Reviewing a minibinder against a heavy metal-binding domain-containing protein

This site asks a binder to satisfy the backbone hydrogen bonds of a strand while accommodating the mixed nonpolar and charged side chains around it. The target is a heavy metal-binding domain-containing protein from Enterobacterales, possibly a single domain of it. All structures and binding changes here are computed predictions, not observations.

Target sequence: MSKIVLSTNTIPAEFELIEIHGFTEYTQKIEISDKGLIRNITERNRNEHQEALDNFVRNAGNQGNVIFDVKISTAVGQFKNGTFLYKTYYGTVATVERKSPN

Starting 77-residue binder: STEIEEVGPNYIIFKLGKNRIEISLRGKKKDIKNFIKDLLKILKSGDSDAEKKLRIYDLADEVAKKTDVIIFIQPLN

This is the structural model for those sequences.
């Protein structure tokens, strides 16, 4: 069982909000290569960006069926061992139910 | 009015009325392909924009309950 992830700050009108479970966040550390093998670097960076969403949803736990008001923020850190992008997902975990059409 | 702008292996960008929307998917390839196939059927149907929107959220709710697919819906500008 998975979750729906929404960037909007409201629950769509097609759903009824049942319960808000709380705020959640997750930061993915992504290595940014400098002048290395561009093809390999691009493929690795793409995978880590895609995995960030998986990890965000998993870190939110088993309660709720939606995370809404989702925001994504980035920061860059330069260190002795490399340059890294820190991609942070934020959101509100909730339970919603589909309204009957009428 | 419906306009399908782009279909990728794990995302789709479309307009529904005045709203430009991206849906991004994470999960098993088979489940992602099935979601995109079903989404395209809804978008290509003769339904109103409001009915399409309802059916899209019904599809998302069903798929999230029955699979491990993560469905990320975001409006674009």
């Amino acid at each position: 069982m998975s979750k729906i992830v929404l960037s909007t700050n409201t629950i769509p009108a097609e759903f009824e909000l049942i319960e808000i479970h709380g705020f959640t966040e997750y930061t993915q550390k992504i290595e940014i290569s400098d002048k290395g093998l561009i093809r390999n670097i691009t493929e690795r960076n793409r995978n880590e960006h895609q995995e960030a969403l998986d990890n965000f949803v998993r870190n939110a736990g088993n309660q709720g069926n939606v995370i809404f008001d989702v925001k994504i923020s980035t920061a860059v850190g330069q260190f002795k061992n490399g340059t890294f992008l820190y991609k942070t997902y934020y959101g509100t975990v909730a339970t919603v139910e589909r309204k009957s059409p009428n | 009015s419906t306009e399908i702008e782009e279909v990728g292996p794990n995302y789709i960008i479309f307009k529904l009325g005045k709203n430009r929307i991206e849906i991004s998917l994470r999960g098993k390839k088979k489940d992602i392909k099935n979601f995109i196939k079903d989404l395209l059927k809804i978008l290509k149907s003769g339904d109103s924009d409001a009915e399409k929107k309802l059916r899209i959220y019904d599809l998302a709710d069903e798929v999230a309950k029955k699979t491990d697919v993560i469905i990320f819906i975001q409006p674009l500008n």

Initially, the binder's fourth strand pairs with target Val5 and Ser7. Its second helix lies against target Ile4, Phe15 and Arg98, and its third strand reaches the target helix bearing Gln50, Leu53 and Asp54. Each candidate mutates the incumbent, the best binder so far, and is compared with it. Mutations carry forward only when a candidate takes over.

Binding with N10S+I70R is predicted to worsen greatly, leaving no reliable pose. Binder Asn10, in a loop, only grazes target Gln50, while fourth-strand Ile70 rests on target Leu53, Asp54 and Val57. A long, charged arginine may fit that partly nonpolar patch poorly, though either mutation could be responsible.

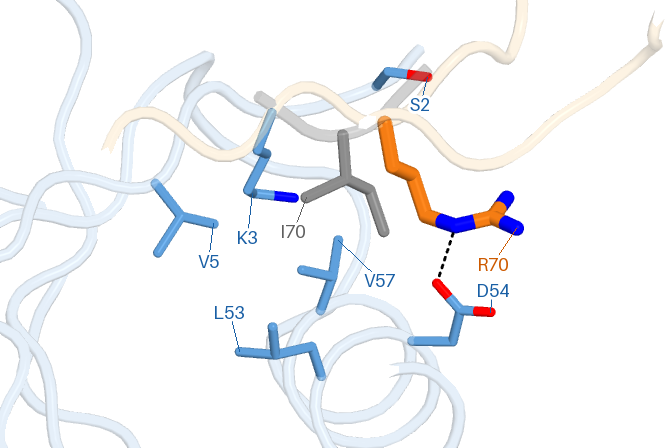
I70R near target Leu53, Asp54 and Val57, with the old side chain gray, the new one orange and target residues blue. Dashes in these pictures mark polar contacts in a single prediction; the text goes by what most predictions agree on, which may be fewer bonds.

With A60K+K65Y, binding drops sharply, per the model. In the binder's second helix, Ala60 sits against target Ile4 and Lys65 brushes target Met1. The candidate cannot be placed confidently; lysine may need more room than position 60 offers.

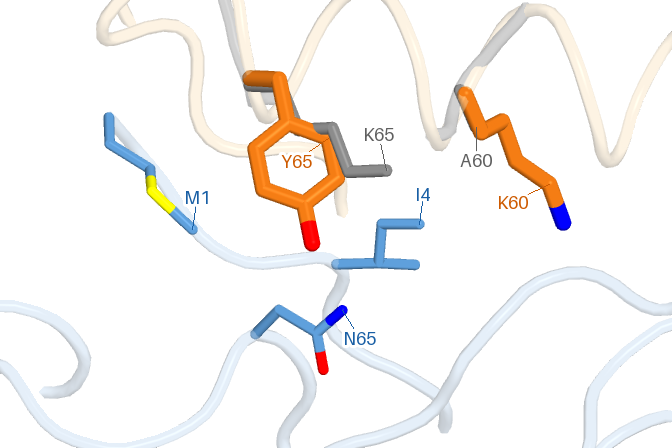
A60K+K65Y laid onto the earlier pose, beside target Met1, Ile4 and Asn65.

D61F+I70T is expected to leave the binder holding the target more tightly, and becomes the incumbent. Helical Asp61 touches only target Phe15, whereas Phe61 reaches target Ile4, Phe15, Asn65, Val66 and Val96. Binder Thr70 gives up packing against target Leu53 but hydrogen-bonds to target Ser2 and Asp54. Replacing a charge with a ring in a largely hydrophobic pocket plausibly helps, though the pair shares the credit.

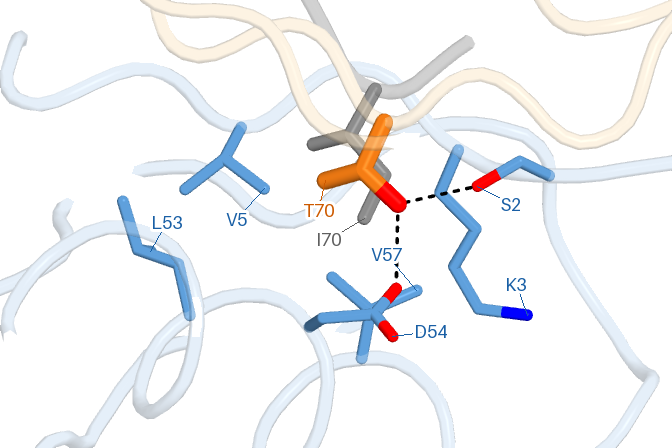
I70T among target Ser2, Leu53, Asp54 and Val57.

For A60N, the predicted binding outlook is strongly negative. Binder Ala60 now only skims target Ile4, yet asparagine leaves no dependable pose. As with lysine, a larger polar group may be hard to accommodate on this helix face.

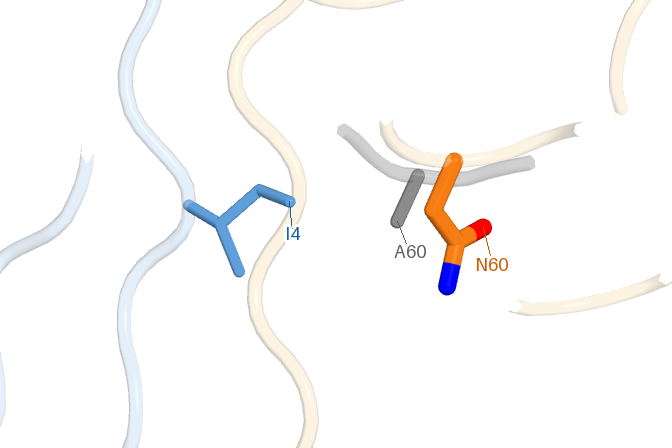
A60N beside target Ile4.

Binding with D68G+F72Y worsens in the prediction. On the binder's fourth strand, Gly68 trades aspartate's hydrogen bond to the target Met1 backbone for a backbone bond to target Ser2. Tyr72 keeps the phenylalanine's contacts and adds target His49, but binder Ala64 and Thr67 lose their backbone bonds to target Ser2. Glycine's flexibility may loosen the start of the strand.

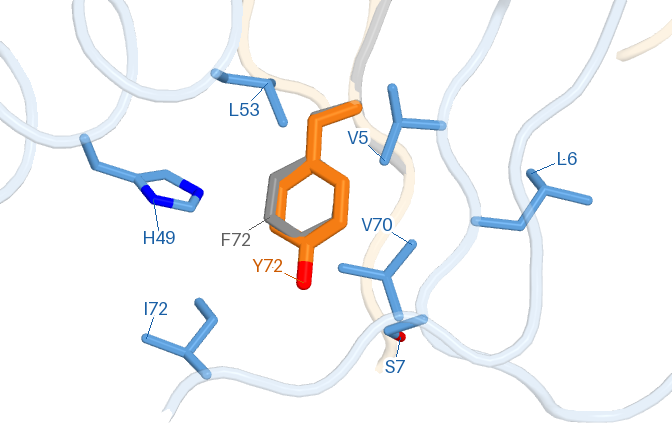
F72Y near target Val5, Ser7, His49 and Leu53.

With D68V, modelled binding drops. Valine replaces the hydrogen bond with packing against target Met1 and Val57, the pose shifts, and binder Tyr57 leaves target Phe15. Both replacements of binder Asp68 remove a hydrogen-bond acceptor, suggesting that it helps position the strand.

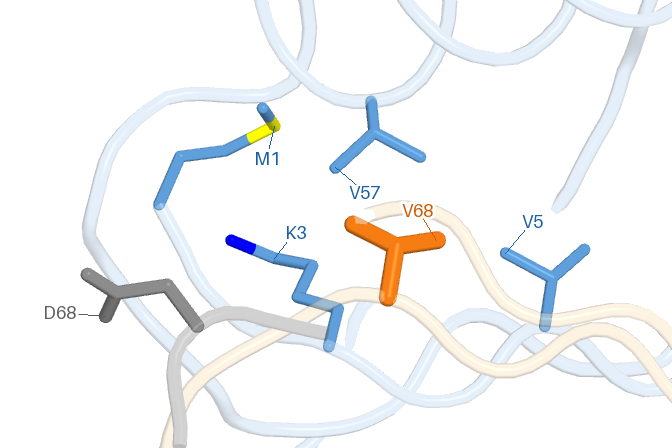
D68V near target Met1 and Val57, with the old binder laid onto the new pose.

F61V is predicted to leave the binder gripping far less tightly. No credible pose remains. Valine is also hydrophobic, but presumably too short to span target Ile4, Phe15, Val66 and Val96 as the ring does, and its branching suits a helix less well.

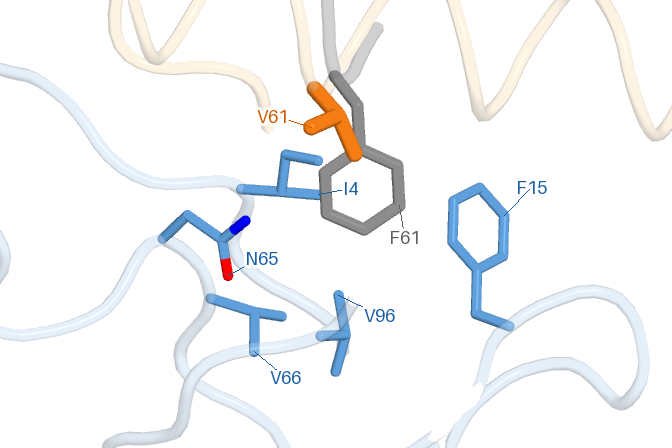
F61V among target Ile4, Phe15, Asn65, Val66 and Val96.

For Y57K+T70E, the computed binding outlook is very poor, with no settled pose. The binder's helix loses a ring that lies on target Leu6, Pro12 and Phe15. Glutamate also puts a negative charge where binder Thr70 hydrogen-bonds to target Asp54. Lost packing, repulsion or both could explain the result.

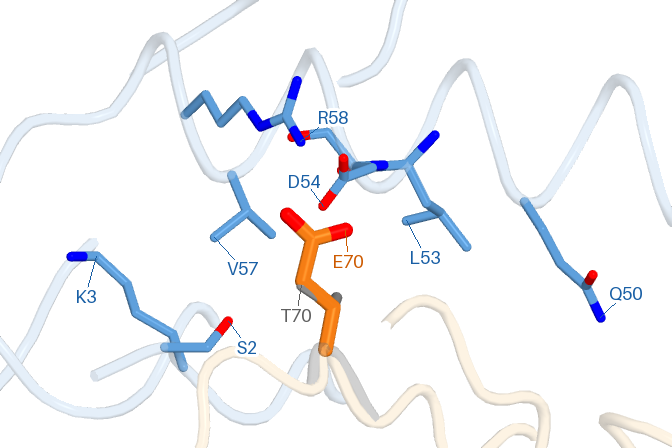
T70E laid onto the earlier pose, near target Ser2, Asp54 and Val57.

Binding with I73V is expected to worsen. Both side chains touch target Leu6, and this fourth-strand position keeps its backbone bonds to target Val5 and Ser7. The contacts do not explain the loss, though valine may fill the space less completely.

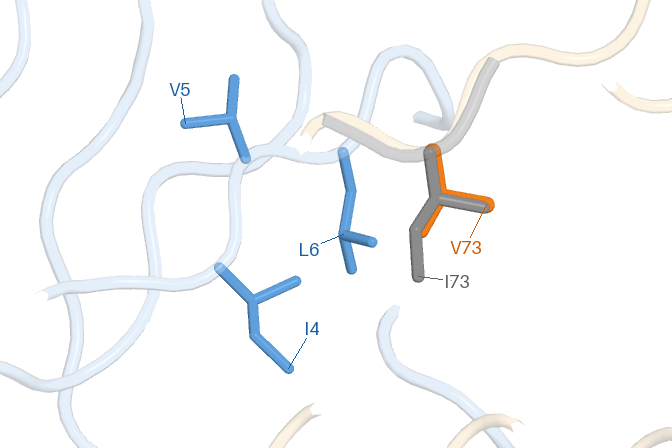
I73V beside target Ile4, Val5 and Leu6.

With A64K+K65I, binding falls steeply, per the model. At the end of the binder's second helix, Ala64 bonds through its backbone to target Ser2 and touches target Lys3, while Lys65 rests on target Met1. Neither replacement holds a lasting contact, suggesting that the helix end comes away from the target's amino terminus.

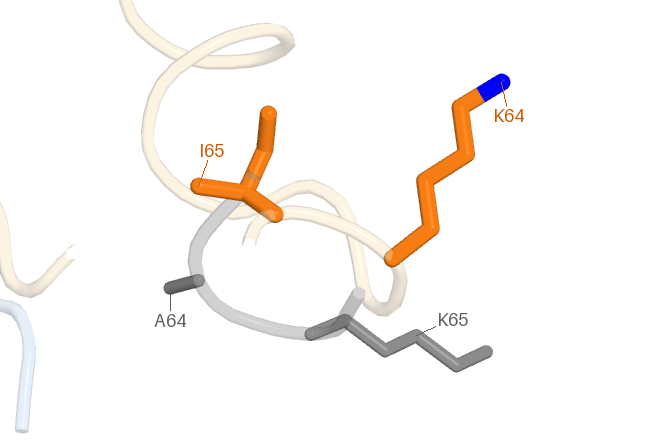
A64K+K65I, with the old binder laid onto the new pose.

L54N+A64K probably leaves binding much weaker, as modelled, and the pose is uncertain. Binder Leu54, on the second helix, lies against target Glu14 and Arg98, and asparagine offers less nonpolar surface. Lysine at 64 may be repelled by target Lys3, but neither candidate carrying it isolates that effect.

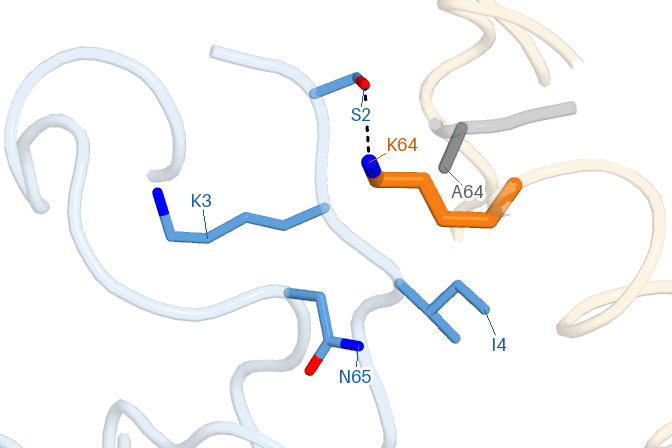
A64K near target Ser2, Lys3, Ile4 and Asn65.

For E22Y+Q74H, the predicted binding outlook is neutral, and the incumbent stays. The binder's third strand loses the salt bridge from Glu22 to target Arg46. On its fourth, His74 packs against and hydrogen-bonds to target Ser7, which glutamine scarcely reaches. The loss and gain may cancel.

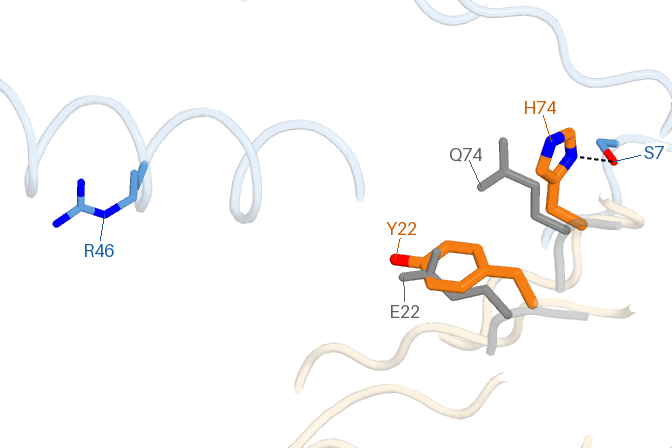
E22Y+Q74H with target Ser7 and Arg46.

Binding with S24R+F72L is predicted to worsen. Third-strand Ser24 grazes target Gln50, and arginine finds no stable partner there. Binder Leu72 keeps target Val5 and Leu53 but loses the ring's contact with target Ser7. Binder Asn10 also loses its hydrogen bonds to target Gln50, so the cost may be spread out.

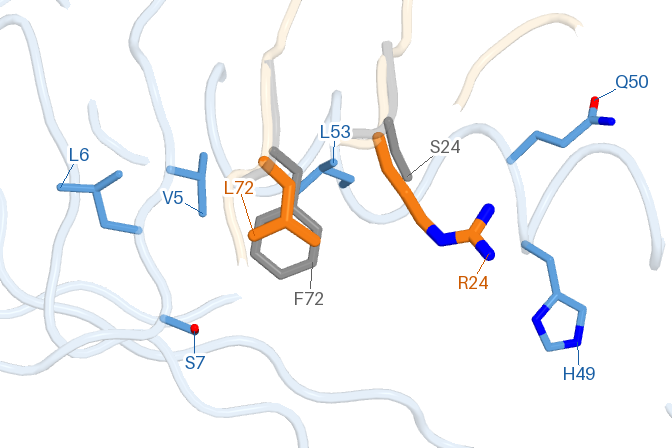
S24R+F72L near target Val5, Ser7, Gln50 and Leu53.

With T2V+A64Q, modelled binding rises, and this candidate takes over. Binder position 2, on the first strand, has no persistent target contact before or after. Binder Gln64 hydrogen-bonds to the target Ser2 backbone and extends packing from target Lys3 to Ile4 and Asn65. Its neutral amide offers reach without lysine's charge and is the likelier contributor, although valine could help the fold.

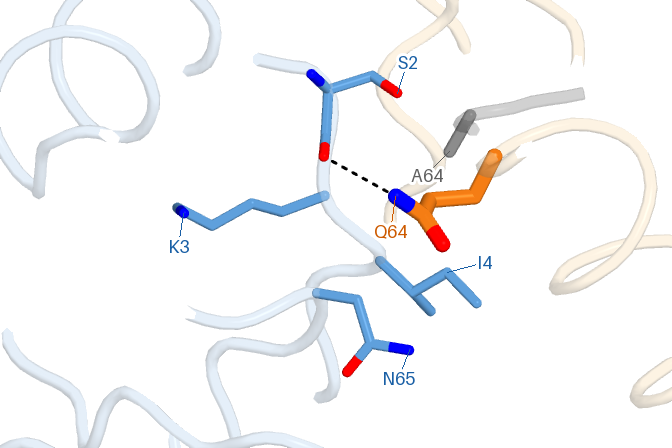
A64Q among target Ser2, Lys3, Ile4 and Asn65.

K53Q is expected to leave the binder attached far less tightly, with no trustworthy pose. Lys53, on the binder's second helix, makes no consistent contact with the target, so the contacts offer no explanation.

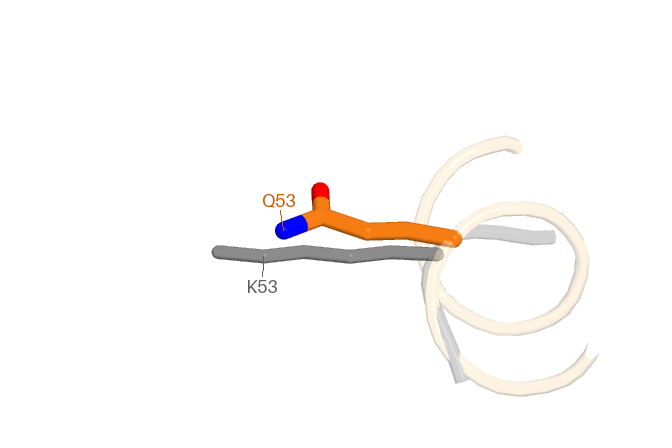
K53Q on the binder.

For K44L+K65N, the computed binding outlook is strongly negative, and the placement is unresolved. Lys44, on the binder's first helix, has no regular target partner, but the incumbent's Lys65 forms a salt bridge with target Glu97. Losing that charge pair may matter, as may an effect of leucine on the fold.

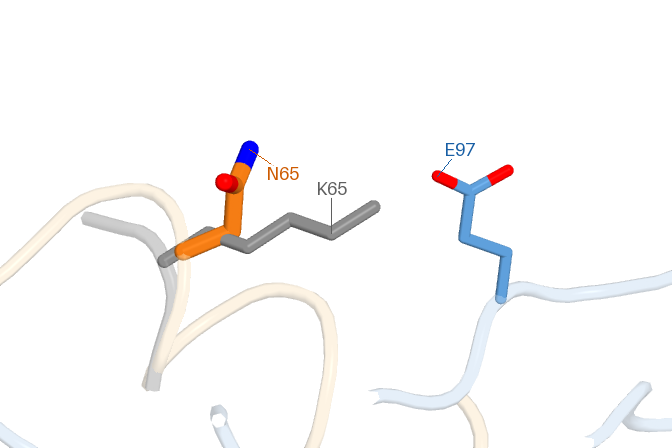
K65N beside target Glu97.

Binding with T67I is predicted to improve, making this the incumbent. In the loop before the binder's fourth strand, Thr67 has a backbone bond to target Ser2, while isoleucine holds no steady contact. Elsewhere, binder Asn10 and Arg26 gain hydrogen bonds to target Gln50, and Arg26 gains packing against target Leu53, while binder Gln64 leaves target Lys3. The benefit seems indirect, perhaps a reseating toward the target helix.

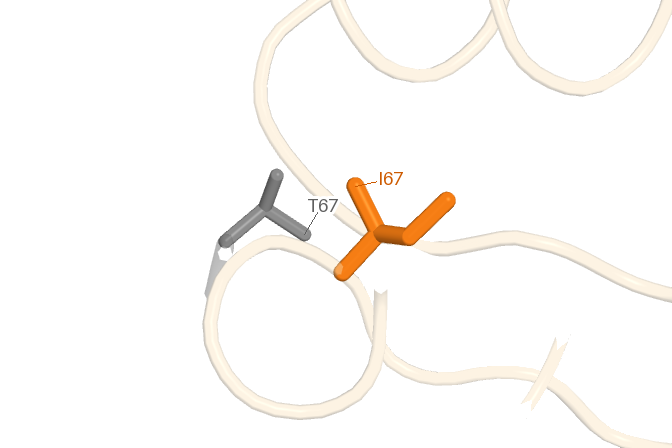
T67I, with the old binder laid onto the new pose.

With R26H+V69D, predicted binding drops sharply and no convincing pose emerges. Third-strand Arg26 lies along target Gln50, Leu53 and Asp54, a reach histidine may not match. Binder Val69 pairs its backbone with target Val5, and aspartate, a poor strand former, could disrupt that pairing.

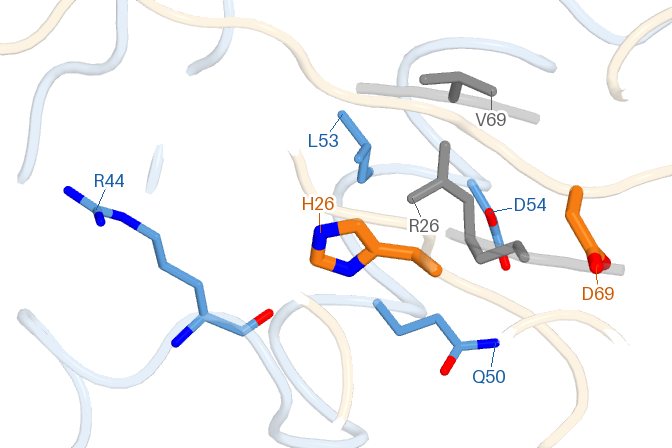
R26H+V69D with target Arg44, Gln50, Leu53 and Asp54.

D58N+T70R probably leaves the binder holding far less tightly, according to the model. On the binder's helix, Asn58 reduces a salt bridge with target Arg98 to a hydrogen bond. Binder Arg70 keeps threonine's packing against target Val5 and Leu53 and adds a salt bridge to target Asp54, but binder Tyr57 loses target Phe15. The new charge pair apparently does not offset the losses.

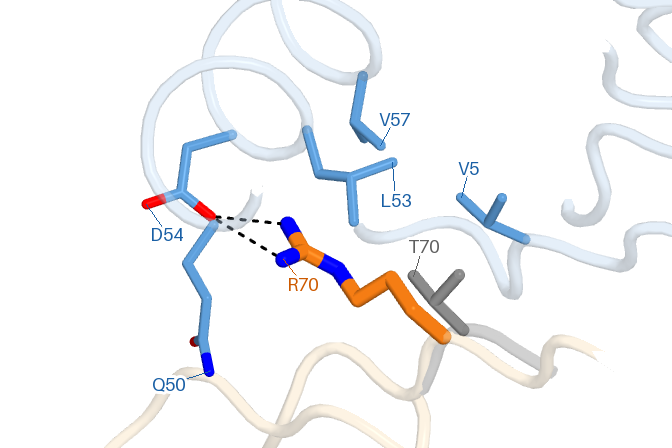
T70R near target Val5, Leu53 and Asp54.

The best design overall carries T2V+D61F+A64Q+T67I+I70T. It has a confidently modelled interface and is predicted to bind far better than the start.

Final sequence: SVEIEEVGPNYIIFKLGKNRIEISLRGKKKDIKNFIKDLLKILKSGDSDAEKKLRIYDLAFEVQKKIDVTIFIQPLN

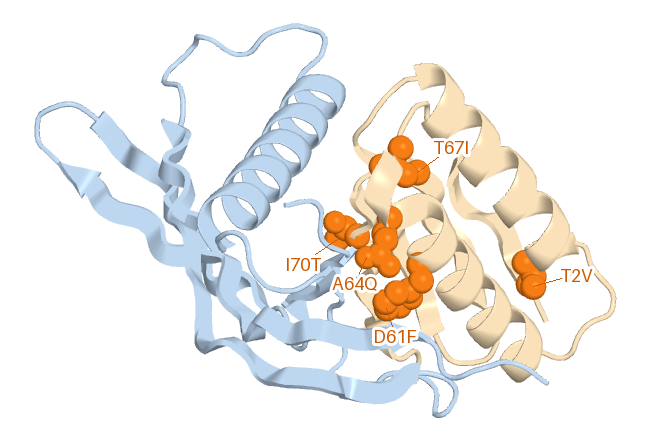
The final complex, with the target pale blue, the binder pale orange and side chains that differ from the start as orange spheres.

The predictions favor a binder strand, positions 69 to 73, whose backbone pairs with target Val5 and Ser7. They favor strand-forming side chains here, with threonine at 70, phenylalanine at 72 and isoleucine over valine at 73, preceded by isoleucine at 67 and a hydrogen-bonding aspartate at 68. On one flank, binder Arg26 supplies a long polar side chain along target Gln50, Leu53 and Asp54, while binder Glu6 and Tyr11 meet target Arg46.

On the other flank, they favor aromatic rings at binder positions 57 and 61 around target Phe15, a small residue at 60, a neutral amide at 64, and an acid at 58 facing target Arg98. Single mutations support Ala60, Phe61, Ile67, Asp68 and Ile73 in the binder; the other preferences rest on paired mutations or contacts alone. The predictions argue against shrinking position 61 or enlarging 60 and, less certainly, against charge at 64 or 70. They also favor keeping binder Lys53 and, tentatively, Lys65, so a residue without a steady target contact should not be assumed free to change.